# Side-chain swaps in a nanobody against a cohesin domain-containing protein

The target was a cohesin domain-containing protein from a Marinimicrobia bacterium.

Target sequence: MKTGRYIFLSLIFLISCEEEIALPTLSLTPESLSIDIGSVGELTLQINDLEDAIFGISLRIAYDSTGVSFAGSTEFGEGYFSSSEIVTFLKDTSSAIHIATTLTSGEGVSGSGILYTLEFEGKSQGSHLVEILPNFLFFYDSSGSKITIPNLIISSATINVE

Starting nanobody, numbered sequentially like the target: QVQLQESGGGLVQAGGSLRLSCAASEHTDSIEALGWFRQAPGKEREFVAAIGWYDDDTYYADSVKGRFTISRDNAKRTQYLQMSSLKPEDTAVYYCAAAHFFIPTDIEGFYDYWGQGTQVTVSS

Computed backbone of the complex, before any changes:
Amino acid sequence: MKTGRYIFLSLIFLISCEEEIALPTLSLTPESLSIDIGSVGELTLQINDLEDAIFGISLRIAYDSTGVSFAGSTEFGEGYFSSSEIVTFLKDTSSAIHIATTLTSGEGVSGSGILYTLEFEGKSQGSHLVEILPNFLFFYDSSGSKITIPNLIISSATINVE
Amino acid sequence: QVQLQESGGGLVQAGGSLRLSCAASEHTDSIEALGWFRQAPGKEREFVAAIGWYDDDTYYADSVKGRFTISRDNAKRTQYLQMSSLKPEDTAVYYCAAAHFFIPTDIEGFYDYWGQGTQVTVSS
Repeated sequence: MKTGRYIFLSLIFLISCEEEIALPTLSLTPESLSIDIGSVGELTLQINDLEDAIFGISLRIAYDSTGVSFAGSTEFGEGYFSSSEIVTFLKDTSSAIHIATTLTSGEGVSGSGILYTLEFEGKSQGSHLVEILPNFLFFYDSSGSKITIPNLIISSATINVE
Repeated sequence: QVQLQESGGGLVQAGGSLRLSCAASEHTDSIEALGWFRQAPGKEREFVAAIGWYDDDTYYADSVKGRFTISRDNAKRTQYLQMSSLKPEDTAVYYCAAAHFFIPTDIEGFYDYWGQGTQVTVSS
């Protein structure tokens, strides 16, 4: 039974007022990606249902560099932070991708959207984990103070190189 | 636990130079940026300079641009602030800081670790 649904008011139940309480997620999608050796595939890093407004985010994504290599990105936070002035910095250390984004003005953004795309080239056959490292994940408000996101679900991905 | 220790403060005449150092007791993999702030008597603490841990991206307050240089030596876990052409208005307690936030920033709240401060006094 869904537990995130608000009860409609009987006469005043607005069809559009039904609201589900969903846990916030930070996820790589698709959860399982299959690519051939020498081919490039894409994972999308996405926020869903974040109630707190964030002004900045810093994170690290580990990957198995014996099996895949980072090949670039086409999305640097503009999807989630939408029309906001932002700065993004991304560094591949050949075993992890360090990424941070901050607004340069405004109050912060809540809700859902695509943060980044991460493209990987297949190097060797096998199943290779691409992992959002929870100990290196930080959210910030407009004062630069860290925000704790209760019950945040973090989902990693696997790249199957064939 | 990361602990930061400043050194190199002191008294210097206007137009002089001084080099501040900040040593970290240890490096954690989670430090991504380093910075310097200062606080003059009766004023709020203000940004001076910042540098990335993995890149040489630097950011300076307008008031020190061209006179101050931030740098780091990751092998020694030490950051430096080279101050030149010092003015009496540079008199302050100088604080080093380190952040988990990857972008070098002037926003004080992003910095997670702070030193105890070192006094710089510029006489006219």

All structures and binding outcomes here came from computed models of the complex, not from measurements.

Round 1. The swap I103L, in the nanobody's CDR3, was predicted to impair binding. Ile103 had packed against the target's Val87, Phe89, Ala100 and Thr101, a largely nonpolar patch of strand residues. With leucine, the complex could not be modelled confidently. The two side chains are equal in size but branch at different carbons, so shape may have mattered. The starting sequence remained the working design.

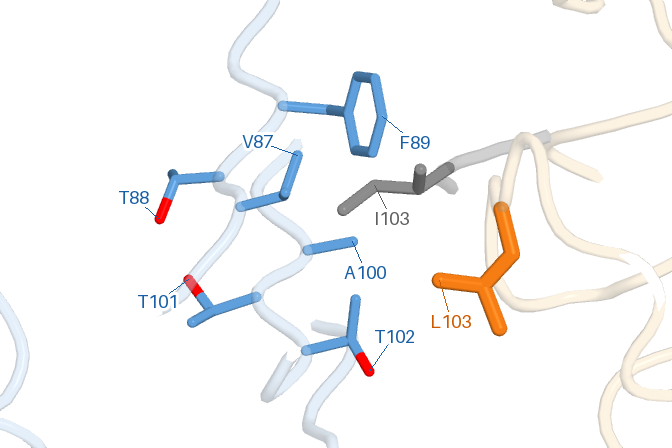
I103L near the target's Val87, Phe89, Ala100 and Thr101, with the old side chain gray, the new one orange and target residues blue. Each close-up shows one of several predicted models, with close polar atoms joined by dashes; some don't hold up in repeat predictions, and the text doesn't count them.

Round 2. H100F, also in CDR3, came out behind in the prediction. His100 had hydrogen-bonded through its backbone to the target's Ser58 and rested against Phe138. Phenylalanine keeps a flat ring but lacks histidine's polar nitrogens, which may have suited this site. No reliable pose emerged to test that idea, and the swap was dropped.

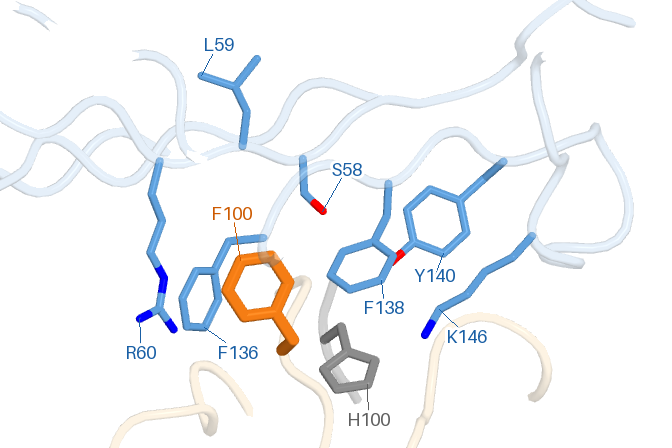
H100F with the target's Ser58, Arg60, Phe138 and Lys146.

Round 3. Together, the CDR3 swaps I103V and G109D were computed to be strongly unfavorable. Valine shortened the side chain that had filled the patch around the target's Val87 and Phe89. Aspartate added bulk and charge where Gly109 had only grazed the target's Ser143, Gly144 and Ser145 loop. The binding pose was uncertain and either change could have been responsible. Neither was kept.

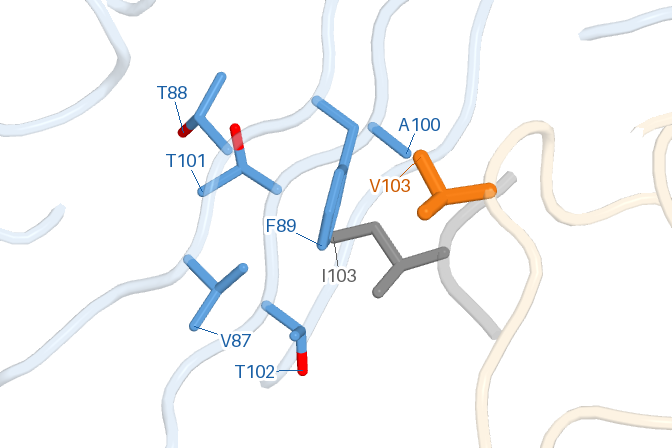
I103V with the target's Val87, Phe89, Ala100 and Thr101.

Round 4. For E32D, in CDR1, the predicted effect was negative. Glu32 had formed a salt bridge with the target's Arg60 while hydrogen-bonding to and packing against His98. Aspartate carries the same charge on a chain one carbon shorter, and perhaps could not reach both partners, although the model was too uncertain to show this. Glu32 stayed.

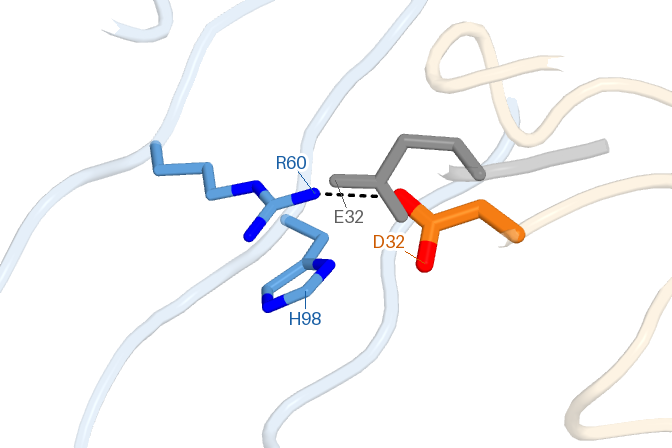
E32D with the target's Arg60 and His98.

Round 5. S30T in CDR1, combined with I107R in CDR3, was predicted to improve binding. Ser30 had touched the target's Phe136, and threonine, with its extra methyl group, reached Phe138 as well. Ile107 had only brushed the target's Phe55, Ser143 and Gly144, whereas the long arginine side chain lay against Phe55.

Other contacts shifted too. The nanobody's Phe101 picked up the target's Ile57 and Thr101, and its Ile103 picked up Thr102, while its Phe102 left the target's Lys91 and His98. Better packing on aromatic rings may have helped, but the benefit could not be assigned to either swap. Both entered the working design.

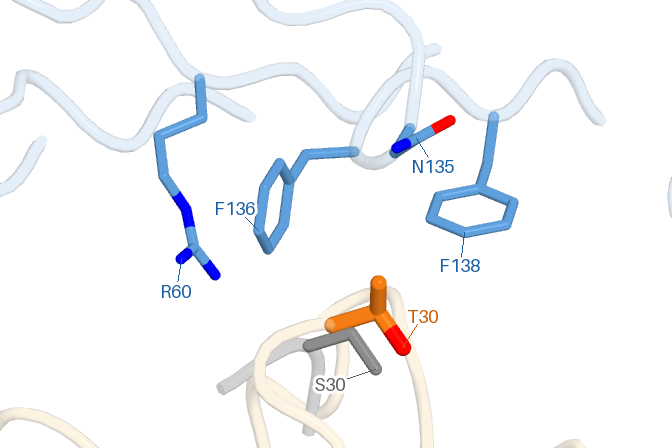
S30T with the target's Phe136 and Phe138.

Round 6. F102Y, in CDR3, was predicted to destabilize the complex considerably. Both the old and new rings packed on the target's Phe89, and the only loss was elsewhere, between Tyr54 in the nanobody's CDR2 and the target's Thr93. A hydroxyl can be costly to bury without a partner, but the contacts did not explain so large an effect. The swap was discarded.

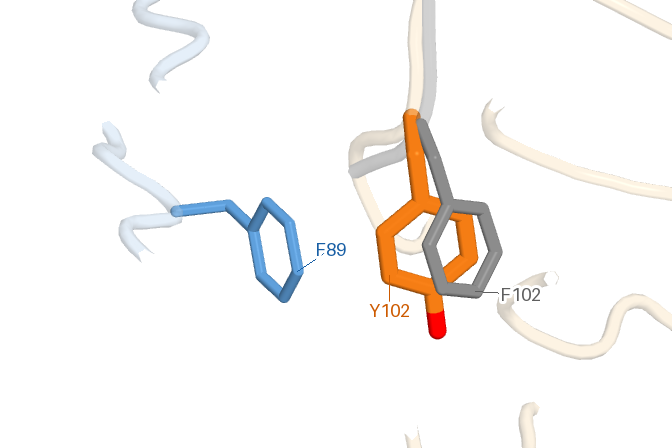
F102Y beside the target's Phe89.

Round 7. D29E in CDR1 and H100I in CDR3 together came out far behind in the prediction. Asp29 had made a backbone hydrogen bond to the target's Arg60 and packed on Phe136, while His100 had engaged the target's Ser58 and Phe138. One swap lengthened an acid, and the other replaced a polar ring with a branched hydrocarbon. No dependable pose showed which mattered, and the working design was unchanged.

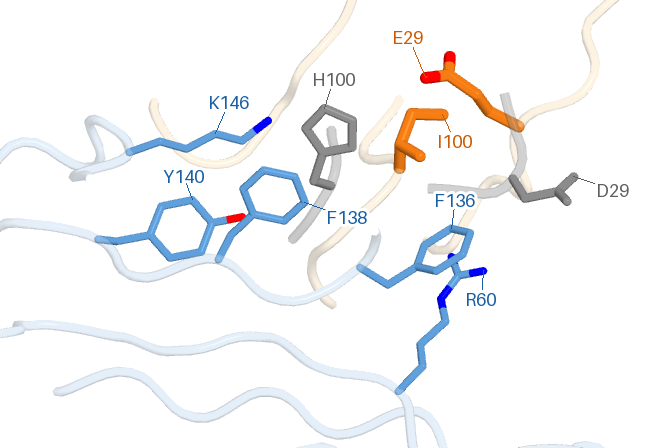
H100I and D29E with the target's Arg60, Phe136 and Phe138.

Round 8. The CDR3 swap D112H was computed to be highly unfavorable. Asp112 had formed a salt bridge with the target's Lys146, which a mostly neutral histidine cannot replace. Losing that charge pair was a plausible cause, though the variant could not be placed on the target with confidence. Asp112 was retained.

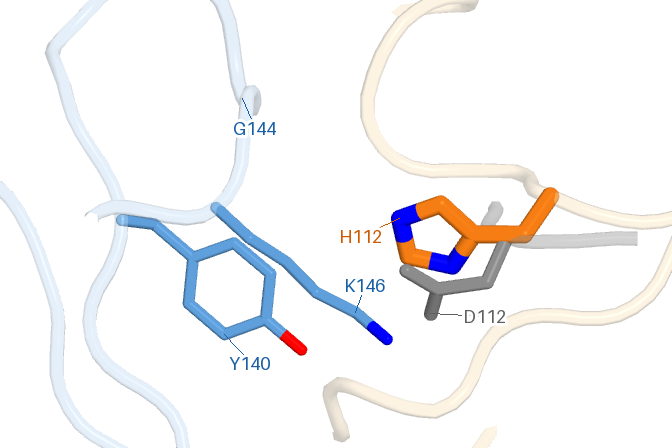
D112H with the target's Tyr140, Gly144 and Lys146.

Round 9. For P104L, in CDR3, the predicted effect was positive. Neither proline nor leucine made a lasting contact with the target, so the effect was probably indirect: removing proline's ring may have let the loop settle differently. The nanobody's Phe102 gained a backbone hydrogen bond to the target's Ser58 and packing on Leu90 and Lys91. Meanwhile, the nanobody's Phe101 lost the target's Ile57 and Thr101, and its Tyr54 lost Thr93. Leu104 joined the working design.

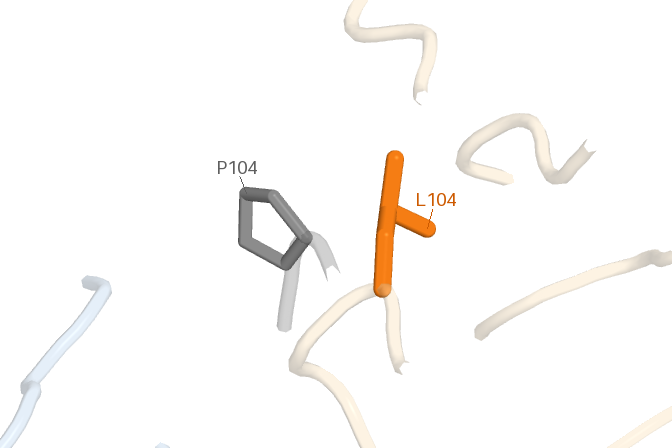
P104L, with no target residue near enough to be drawn.

Round 10. F102P was predicted to stabilize the complex greatly. Phe102 had by then spread across the target's Phe89, Leu90, Lys91, His98, Ile99 and Ala100. Proline kept only Phe89 and Ala100 and gave up the backbone bond to Ser58, while the nanobody's Asp55 lost touch with the target's Lys91. These losses did not explain the gain. Proline may have held CDR3 in a suitable shape while fitting more easily than a large ring, which would also agree with tyrosine's poor showing. Pro102 was carried forward.

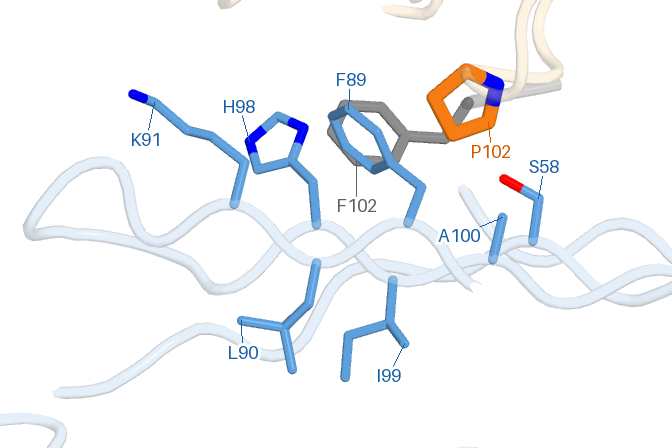
F102P with the target's Ser58, Phe89, Lys91, His98 and Ala100.

Round 11. T30S paired with I103L came out behind in the prediction. Serine still touched the target's Phe136, as threonine had, and leucine met the same target residues as isoleucine: Val87, Phe89, Ala100, Thr101 and Thr102. The contacts therefore offered no explanation, though the closeness of fit may have changed at either site. The working design kept Thr30 and Ile103.

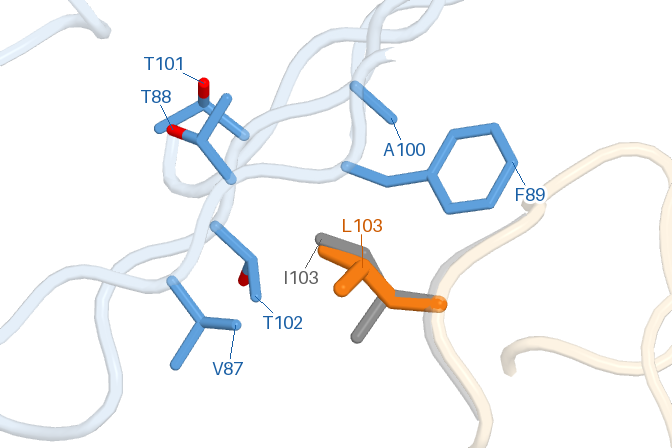
I103L with the target's Val87, Phe89, Ala100, Thr101 and Thr102.

Round 12. D29W with I103N was predicted to impair binding severely. Tryptophan preserved the backbone hydrogen bond to the target's Arg60 but lost the packing on Phe136. Asparagine traded isoleucine's broad packing for hydrogen bonds to the backbone of the target's Val87 and Phe89. Such bonds may be poor compensation for covering a nonpolar surface, although the two swaps could not be judged separately. Both were set aside.

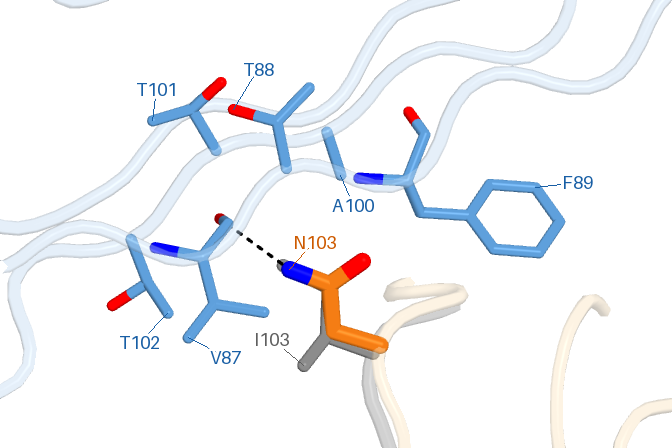
I103N with the target's Val87, Thr88, Phe89 and Ala100.

Round 13. I103L alone, now in the working design containing Pro102 and Leu104, was computed to be unfavorable. Leucine held on to the target's Val87, Phe89, Thr101 and Thr102 but missed Ala100. It had reached Ala100 in round 11, so a generally poorer shape match seemed likelier than that one loss as the cause. Ile103 remained.

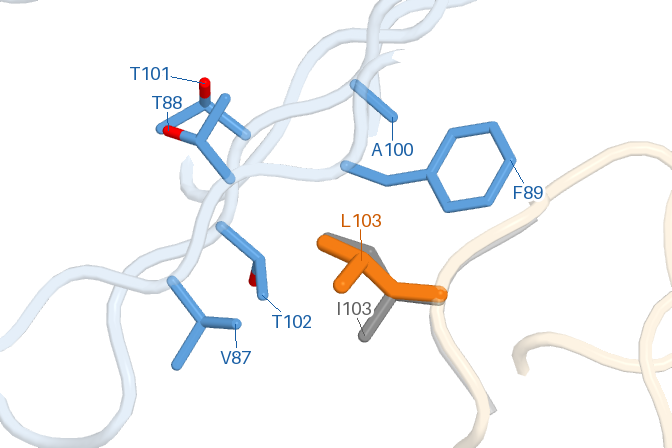
I103L among the target's Val87, Phe89, Ala100, Thr101 and Thr102.

Round 14. For F101Y with D112I, both in CDR3, the predicted effect was strongly negative. Tyrosine kept phenylalanine's packing on the target's Ser58, Ala100, Thr102 and Tyr140, and added hydrogen bonds to Thr102 and the Thr101 backbone. Isoleucine made no stable contact in place of Asp112's salt bridge to the target's Lys146, and the nanobody's His100 also lost its packing on that lysine. Round 8 pointed to the missing charge as a likely cause, but tyrosine's own effect stayed unknown. Neither swap was adopted.

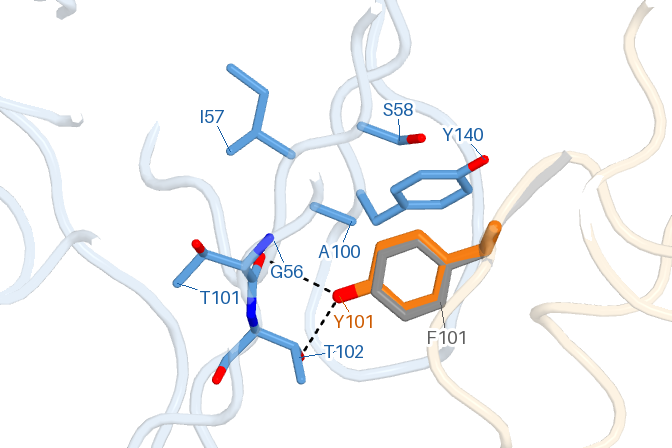
F101Y with the target's Ser58, Ala100, Thr101, Thr102 and Tyr140.

Round 15. I103F with R107H was predicted to destabilize the complex markedly. Phenylalanine kept all of isoleucine's partners and added the target's Thr88, but the nanobody's neighboring Phe101 lost the target's Ser58 and Ala100, suggesting crowding. Arg107 had been hydrogen-bonding to the backbone of the target's Ser142, whereas the shorter histidine merely skimmed Ser143. Either change could have contributed, and the working design stood.

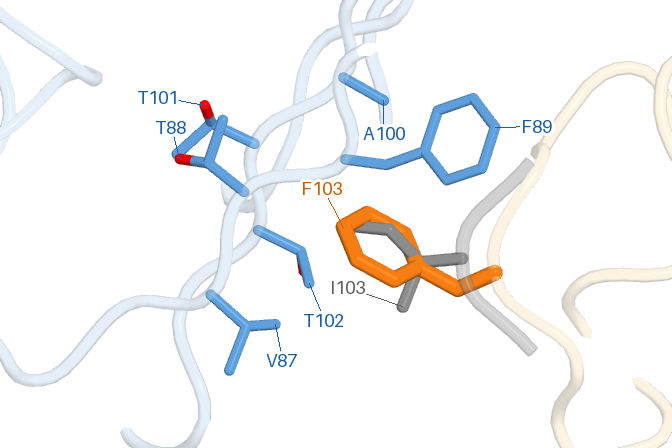
I103F with the target's Val87, Thr88, Phe89 and Ala100.

The best design overall was the one from round 10, carrying S30T, F102P, P104L and I107R. It came out far ahead of the starting nanobody in the prediction, and its interface was modelled with confidence.

Final sequence: QVQLQESGGGLVQAGGSLRLSCAASEHTDTIEALGWFRQAPGKEREFVAAIGWYDDDTYYADSVKGRFTISRDNAKRTQYLQMSSLKPEDTAVYYCAAAHFPILTDREGFYDYWGQGTQVTVSS

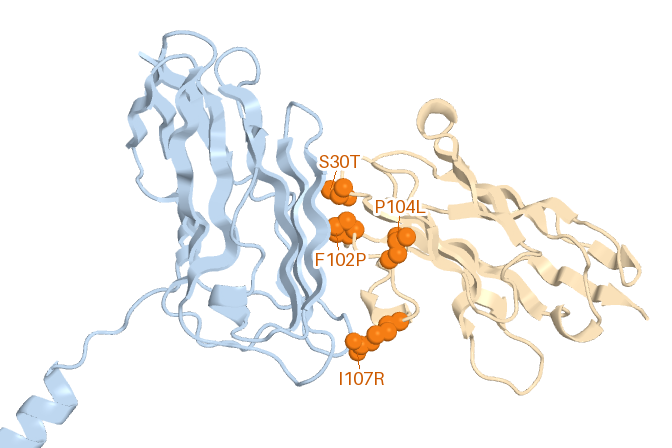
The whole final complex, with the target pale blue, the nanobody pale orange and the side chains that differ from the start as orange spheres.

The predictions favored a binder whose CDR3 laid well-fitted nonpolar side chains across the target's strands. Ile103 covered the target's Val87, Phe89 and Ala100, with the compact Pro102 beside it and leucine preferred to proline at binder position 104. The binder's aromatic Phe101 and Phe110 both met the target's Tyr140, though neither was varied alone.

Around this core, the models favored acids facing the target's positive charges: the long Glu32 for Arg60 and His98, and Asp112 for Lys146. They also favored the binder's polar His100 ring by the target's Phe138 and Lys146. Binder residues Asp29 and Thr30 at the target's Phe136, and Arg107 reaching its Ser142 backbone, belonged to the preferred design but were only ever changed alongside other positions.

The predictions argued against shortening Glu32, removing the charge of Asp112, making binder position 100 nonpolar or placing tyrosine at 102. Every variant that replaced Ile103 also fell behind, although only leucine was tested alone. Additional contacts or hydrogen bonds were not, in themselves, a sign of better predicted binding.